Side-chain swaps in a minibinder against a cyanobacterial RNA 2',3'-cyclic phosphodiesterase

Target sequence (Cyanophyceae, possibly one domain of the enzyme): MRLFVGIFPSASMQKQLYQKADDWCGKLKTKVRLIPPPLLHLTLKFIGNVEKRRMEEVKRAFLAGVGRFSSISFQTQQIMLFPSPSQPRLVAVAIQDNPQLDSAFQFFDSAFTDFGVKSDKRPFRPHITVARSRYWQRETIQPSFFSLIEPITSISLVQSQLTPHGSVYTILESIPVDI

Starting minibinder sequence, 70 residues: EEDPDYYYYQIPVEDFKPPEEYDVFYDDEPFSEIYYYTVDNPDGGTTTYFYEVDPYDDDIYNVYVYEYDQ

Modelled complex:
């Protein structure tokens, strides 16, 4: 199974993010593909392939997070070319840094080392991917600042099935984030 | 209806020889271009191969294989 740990915004916030992406991306020279609202999420950890026989162990490692997380919110900062305007790979909504979200990242970053999943050496840059493109033109568009705020209610262990028409996500386990 | 058989293996990036007819799927987990192609199975149905560079090792493709019955 191809797995990741992620946070899905509410359907209402997913709609608002999609509308912001549609409006902002309409100003691009580059042709982009918008991510459908149900697929919009923030990734905490990409796990990768896990053999079926080890799924119970991986689920236990994920569930070790029960009771560890409270008072985490999505707060948007800006929509931008990501990772940077000079080397764009996608369009993202950057999520404002906060200690609670960073703590969740750090917990899951090391939670799966017994399964051969390495810690990510890159700094955590919380974001929600909202559009992708195969080919990038030179863009001069500036980031657009906007503020949507929503509490996070759960963190999920997700199976990603690849298809030619996009990824199909199945939530395998969820843990609450206390208010 | 759609419950494919699933296989996984790794190959060195240097060993990947894309077929003449392939497409590129973009996944944001990890920020990867994923090459894929579909073949018809002799017994009916299809098999789709996805090739993704490992997020922790640039010299390795992760290969995800989905085999669908007729």

The site spanned several target strands and adjoining loops. It offered basic side chains (R2, R132, R134), hydrophobic surfaces (F46, L90, L162) and polar groups (T43, N49, Q161), which the binder met with five strands and their loops. All structures and effects on binding were computed rather than measured. Each variant was compared with its parent, the best design up to that point.

Variant 1 swapped F to I at position 31, F to S at position 50 and Y to L at position 56. Predicted binding was sharply reduced. In the parent, F31 had rested on target L90 and F50 on target L162 and T163, while Y56 had hydrogen-bonded to target K45 and the F46 backbone. The variant could not be placed reliably, perhaps because it gave up both aromatic surface and the tyrosine hydroxyl.

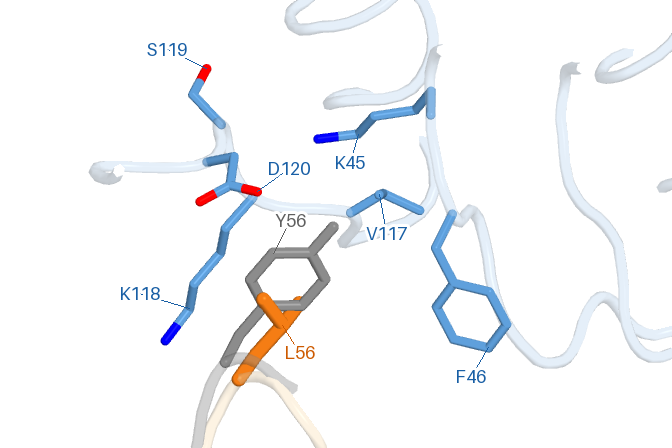
Y to L at binder position 56, overlaid on the parent's pose near target K45, F46 and K118, with the old side chain gray, the new one orange and target residues blue. Here and below, any dashes link polar atoms that lie close in one sampled model; only those that persist from model to model count as bonds in the text.

Variant 2 combined Y to F at position 8 with D to P at position 69, and predicted binding was greatly reduced. Y8, in the first strand, had lain against target N49, whereas D69, near the C terminus, had no stable target contact. No dependable pose emerged. Proline may have constrained the backbone unfavorably, but the contacts offered no explanation.

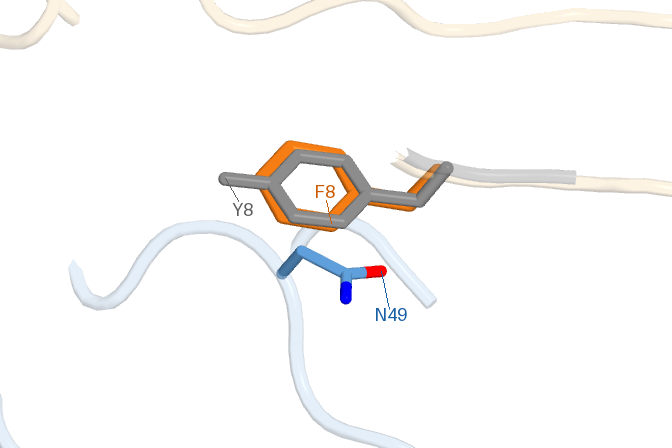
Y to F at binder position 8, overlaid on the parent's pose beside target N49.

Variant 3 carried Y to F at position 8, P to S at position 30 and D to E at position 58. Predicted binding improved. F8 still met target N49, S30 still met target F46, and E58 made no lasting contact. Binder D28 and E29 gained hydrogen bonds to target T129 and Y169, respectively, possibly because removing the neighboring proline relaxed their loop. The presence of F8 here suggested that P69 had been the liability in variant 2. This design became the parent, with all three swaps.

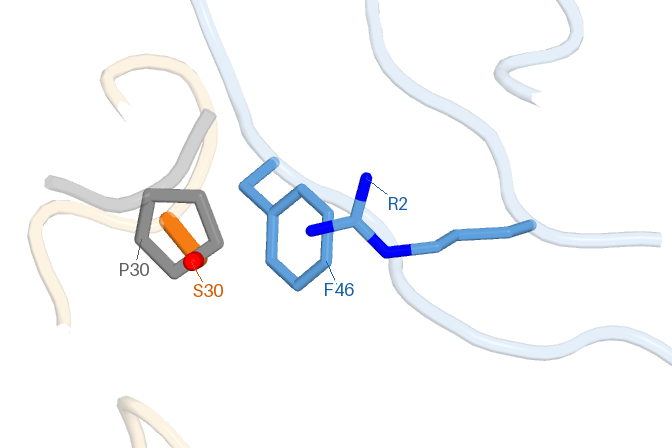
P to S at binder position 30, with target R2 and F46.

In variant 4, E to L at position 29 and Y to I at position 64 reduced predicted binding. L29 remained against target F4 and F46 but could not reproduce the glutamate's hydrogen bonds to target H41 and Y169. In the fifth strand, I64 touched target N49 instead of R2 and L162. The pocket around position 29 appeared to need a polar tip as well as packing, although either swap could have been responsible.

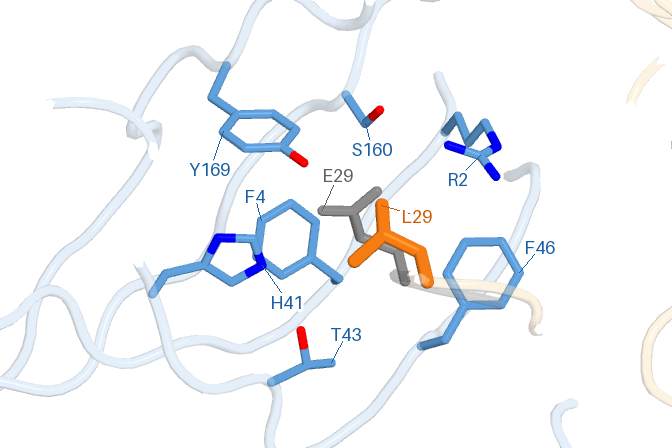
E to L at binder position 29, among target F4, H41, F46 and Y169.

Variant 5 swapped D to G at position 23 and S to T at position 30, leaving predicted binding essentially unchanged. G23 gave up the salt bridge to target R134, and T30 kept the contact with target F46. Binder E29 traded target Y169 for T43 as a hydrogen-bond partner. The salt bridge seemed dispensable, unless other adjustments offset its loss. The parent was retained.

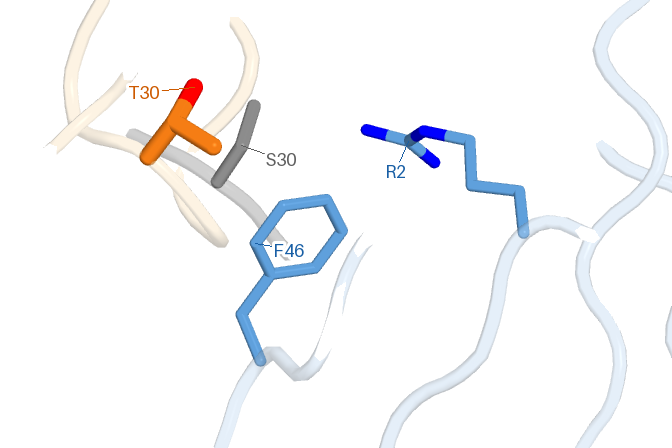
S to T at binder position 30, with target R2 and F46.

Variant 6 introduced D to P at position 28, E to R at position 29 and F to L at position 31. Predicted binding was severely reduced. The binder adopted a different pose, in which none of these residues held the target. Lost contacts included D28 with target T129, E29 with target H41 and Y169, and F31 with target H127. Removing neighboring carboxylates and adding a positive charge probably suited this basic site poorly.

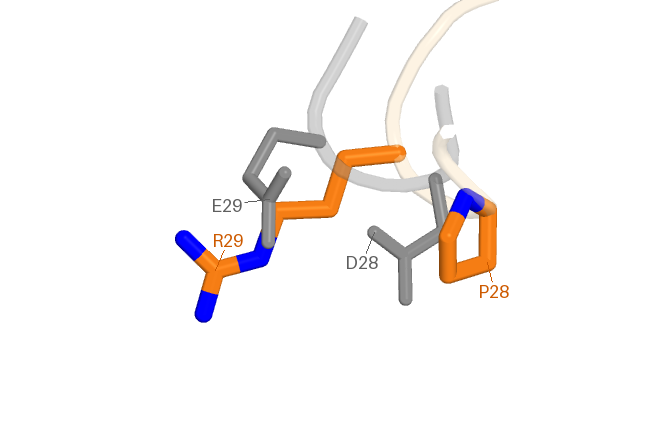
E to R at binder position 29 and D to P at position 28, with the parent overlaid on the new pose and no target residue near enough to show.

With E to Y at position 29 and F to L at position 50, variant 7 showed a large reduction in predicted binding. Y29 lay against target T43 and F46 without the glutamate's hydrogen bonds, so a hydroxyl on a bulky ring was apparently no substitute for the carboxylate. In the fourth strand, L50 reached target L162 but no longer T163.

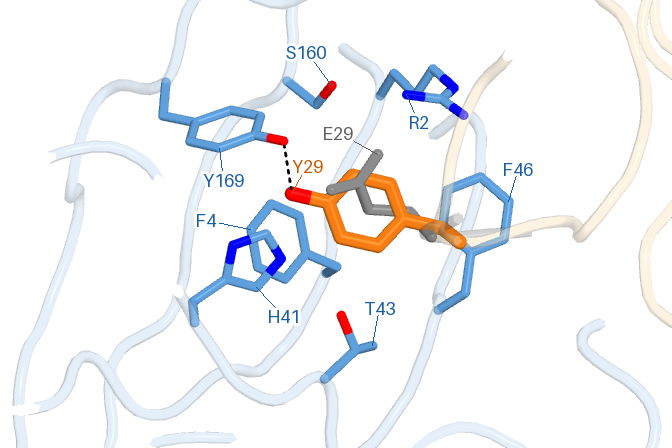
E to Y at binder position 29, among target H41, T43, F46 and Y169.

Variant 8 comprised P to S at position 4, F to W at position 31 and Y to P at position 56. Predicted binding was reduced. S4 lost touch with target Q161, and the larger W31 moved from target H127 to D120, K121 and R122. P56 retained neither the hydrogen bond to the target F46 backbone nor the packing against V117 and K118. The pose shifted, and the new tryptophan contacts evidently did not make up for the losses.

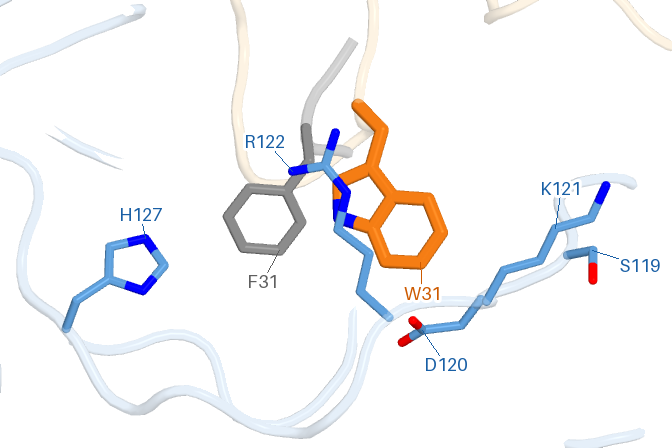
F to W at binder position 31, with target D120, K121, R122 and H127.

Variant 9 swapped E to A at position 33 and I to A at position 34, which reduced predicted binding substantially. These third-strand residues had formed a salt bridge with target R89 and packed against target L162, respectively. Alanine was too short to maintain either interaction, and the two costs could not be separated.

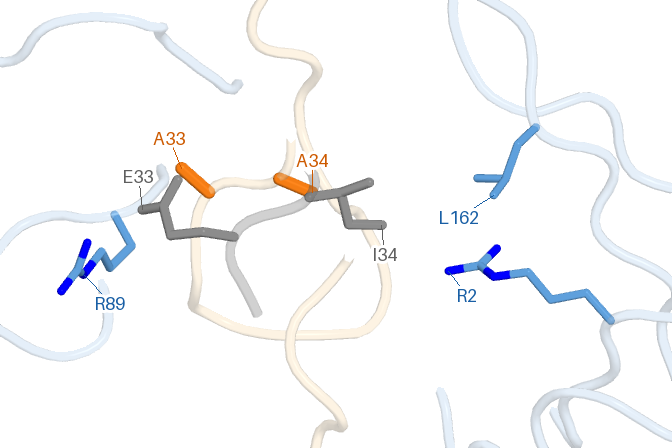
E to A at binder position 33 and I to A at position 34, with target R2, R89 and L162.

Variant 10 paired Y to L at position 56 with Y to Q at position 64. Again, predicted binding was greatly reduced. L56 still touched target K118 but lost V117 and, lacking a hydroxyl, the hydrogen bond to the F46 backbone. Q64 stayed against target R2 but exchanged L162 for N49. A polar amide is likely a poorer partner for leucine than an aromatic ring.

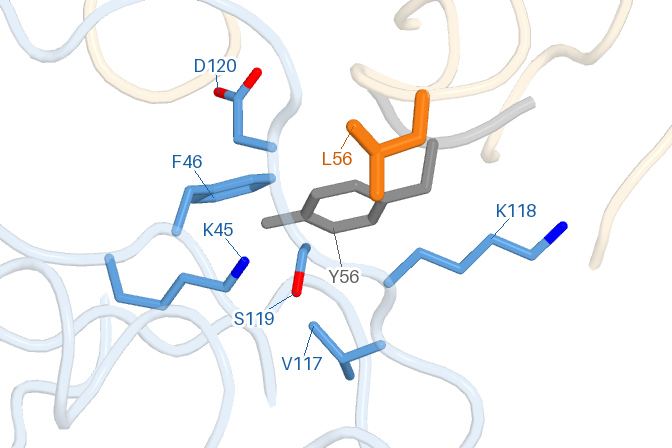
Y to L at binder position 56, near target F46, V117 and K118.

Variant 11 contained E to V at position 29, Y to I at position 56 and Y to W at position 64, and its predicted binding was reduced. V29 packed against target F4, F46 and Y169 without hydrogen bonding, and I56 made no stable contact. As the pose shifted, W64 left target R2 and L162 for N49, suggesting that aromatic character alone was insufficient there.

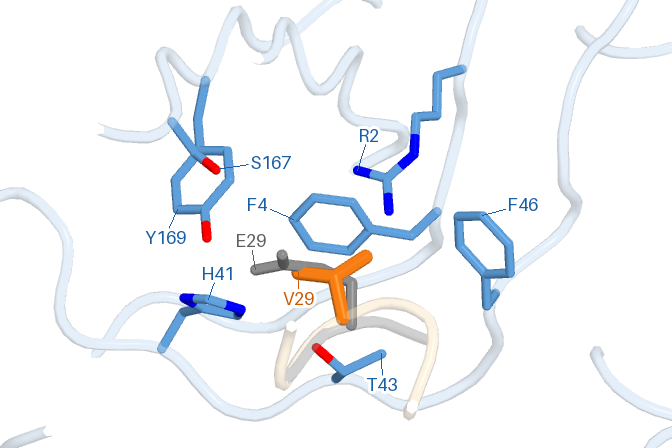
E to V at binder position 29, among target F4, H41, F46 and Y169.

In variant 12, the swaps were F to L at position 8 and E to Y at position 33. Predicted binding was reduced. L8 preserved the contact with target N49, although binder Y6 lost its hydrogen bond to that residue. The uncharged Y33 only grazed target R89. As in variant 9, losing this salt bridge accompanied a setback, consistent with a preference for an acid.

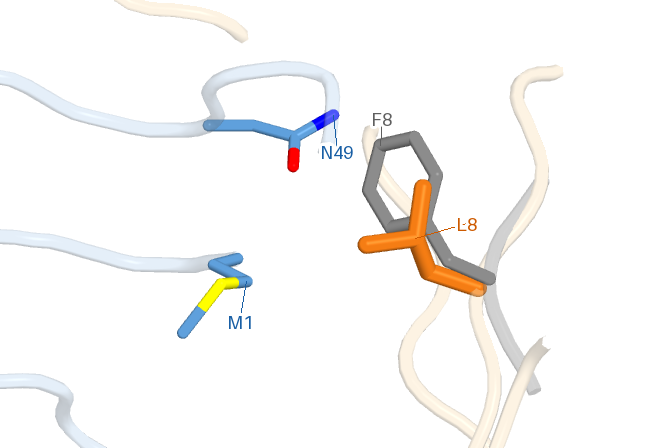
F to L at binder position 8, with the parent overlaid on the new pose beside target M1 and N49.

Variant 13, with D to I at position 23 and Y to H at position 66, had much reduced predicted binding. I23 rested against target R134 without a salt bridge. H66 kept the hydrogen bond to the target L162 backbone but lost the tyrosine's packing against Q161 and L162. Because variant 5 had tolerated losing D23, the smaller ring at position 66 was the likelier cause.

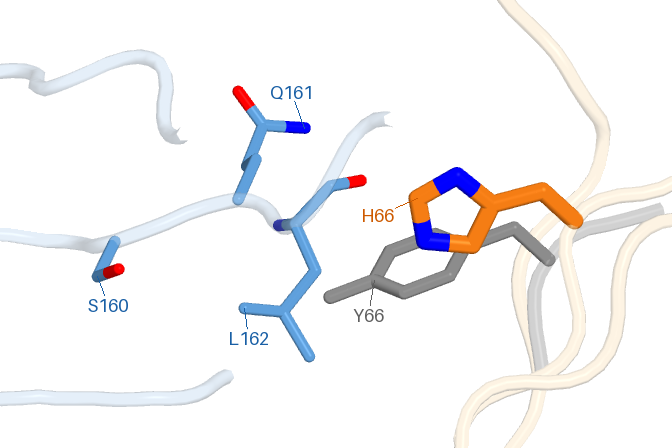
Y to H at binder position 66, with target S160, Q161 and L162.

Variant 14 swapped V to A at position 13 and S to V at position 32, and predicted binding improved. Neither original residue had a stable target contact. A13 also had none, and V32 only brushed target R122. However, the backbone at binder S30 and F31 now hydrogen-bonded to R122, and binder E52 packed against target F46, while D28 lost its bond to target T129. Valine favors strand geometry and may have steadied this segment. Both swaps passed into the new parent.

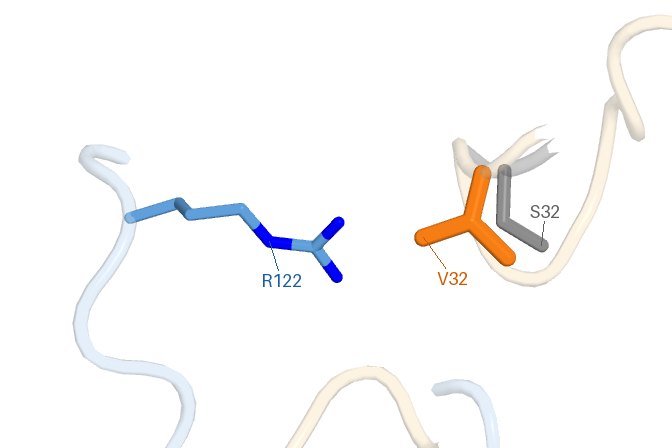
S to V at binder position 32, beside target R122.

For variant 15, F to V at position 50 and Y to Q at position 66 strongly reduced predicted binding. V50 touched target L162 but fell short of T163. Q66, like H66 earlier, kept the hydrogen bond to the target L162 backbone while losing the packing against Q161 and L162. That bond alone did not seem enough to hold this patch.

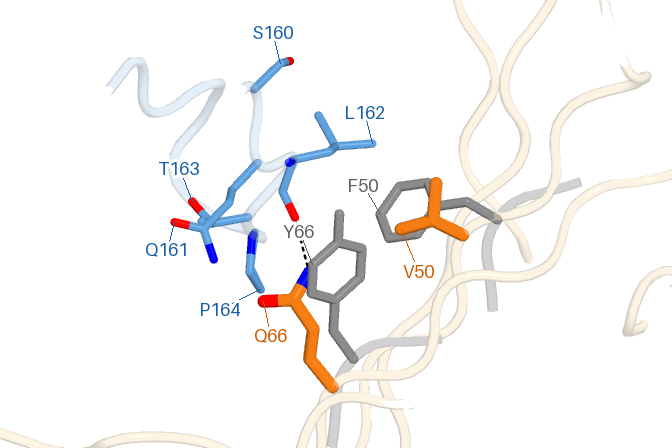
F to V at binder position 50 and Y to Q at position 66, along target Q161, L162 and T163.

Variant 16 carried P to L at position 18 and F to L at position 31. Predicted binding was improved. Position 18, in a loop, had no stable target contact before or after. L31 gave up packing against target T43 and R122 but retained H127 and the backbone hydrogen bond to R122. Binder D28 regained its bond to target T129, and E29 packed against target T43 in place of F46. The smaller residue may have let that loop settle, though neither swap was tested alone. L31 had also appeared in variant 6, where the accompanying swaps probably drove the decline. Both swaps were kept.

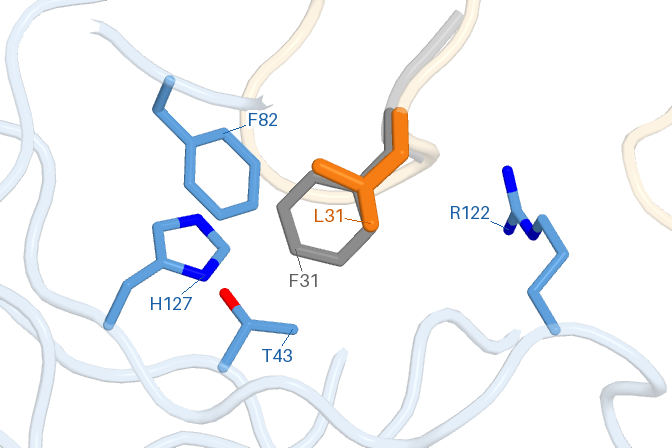
F to L at binder position 31, with target T43, F82, R122 and H127.

Variant 16 was the best design overall, with a confidently modelled interface and greatly improved predicted binding relative to the start. It accumulated F8, A13, L18, S30, L31, V32 and E58.

Final minibinder sequence: EEDPDYYFYQIPAEDFKLPEEYDVFYDDESLVEIYYYTVDNPDGGTTTYFYEVDPYDEDIYNVYVYEYDQ

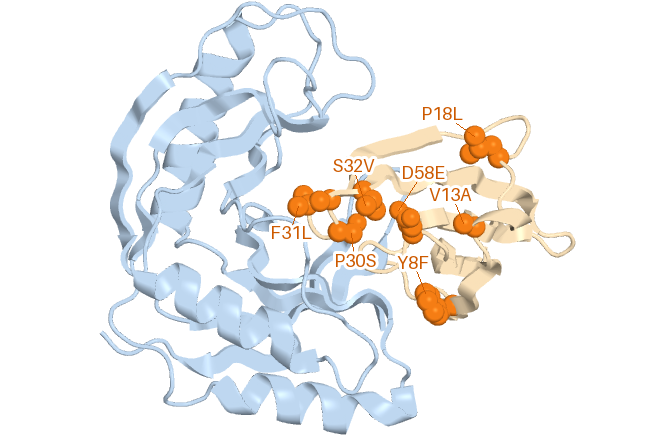
The final complex, with the target pale blue, the binder pale orange and side chains that differ from the start as orange spheres.

Since swaps always came in groups, preferences at single positions remained inferences. The predictions favored an acidic binder loop, with D28 facing target H127 and T129 and E29 reaching target H41 and Y169, together with E33 opposite target R89. Binder D27 and E52 paired with target R2 but were never varied. Around target Q161, L162 and T163, the predictions favored broad hydrophobic and aromatic coverage from binder I34, F50, Y64 and Y66. Binder Y56 supplied both packing and a hydrogen bond at target F46. Serine at binder position 30, leucine at 31 and valine at 32 suited a backbone that bonded to target R122, while the acid at 23 appeared optional. The changes to avoid, according to these predictions, were hydrophobic or basic residues at position 29, loss of the acid at 33, smaller side chains facing target L162, and replacement of the tyrosines at 56, 64 and 66.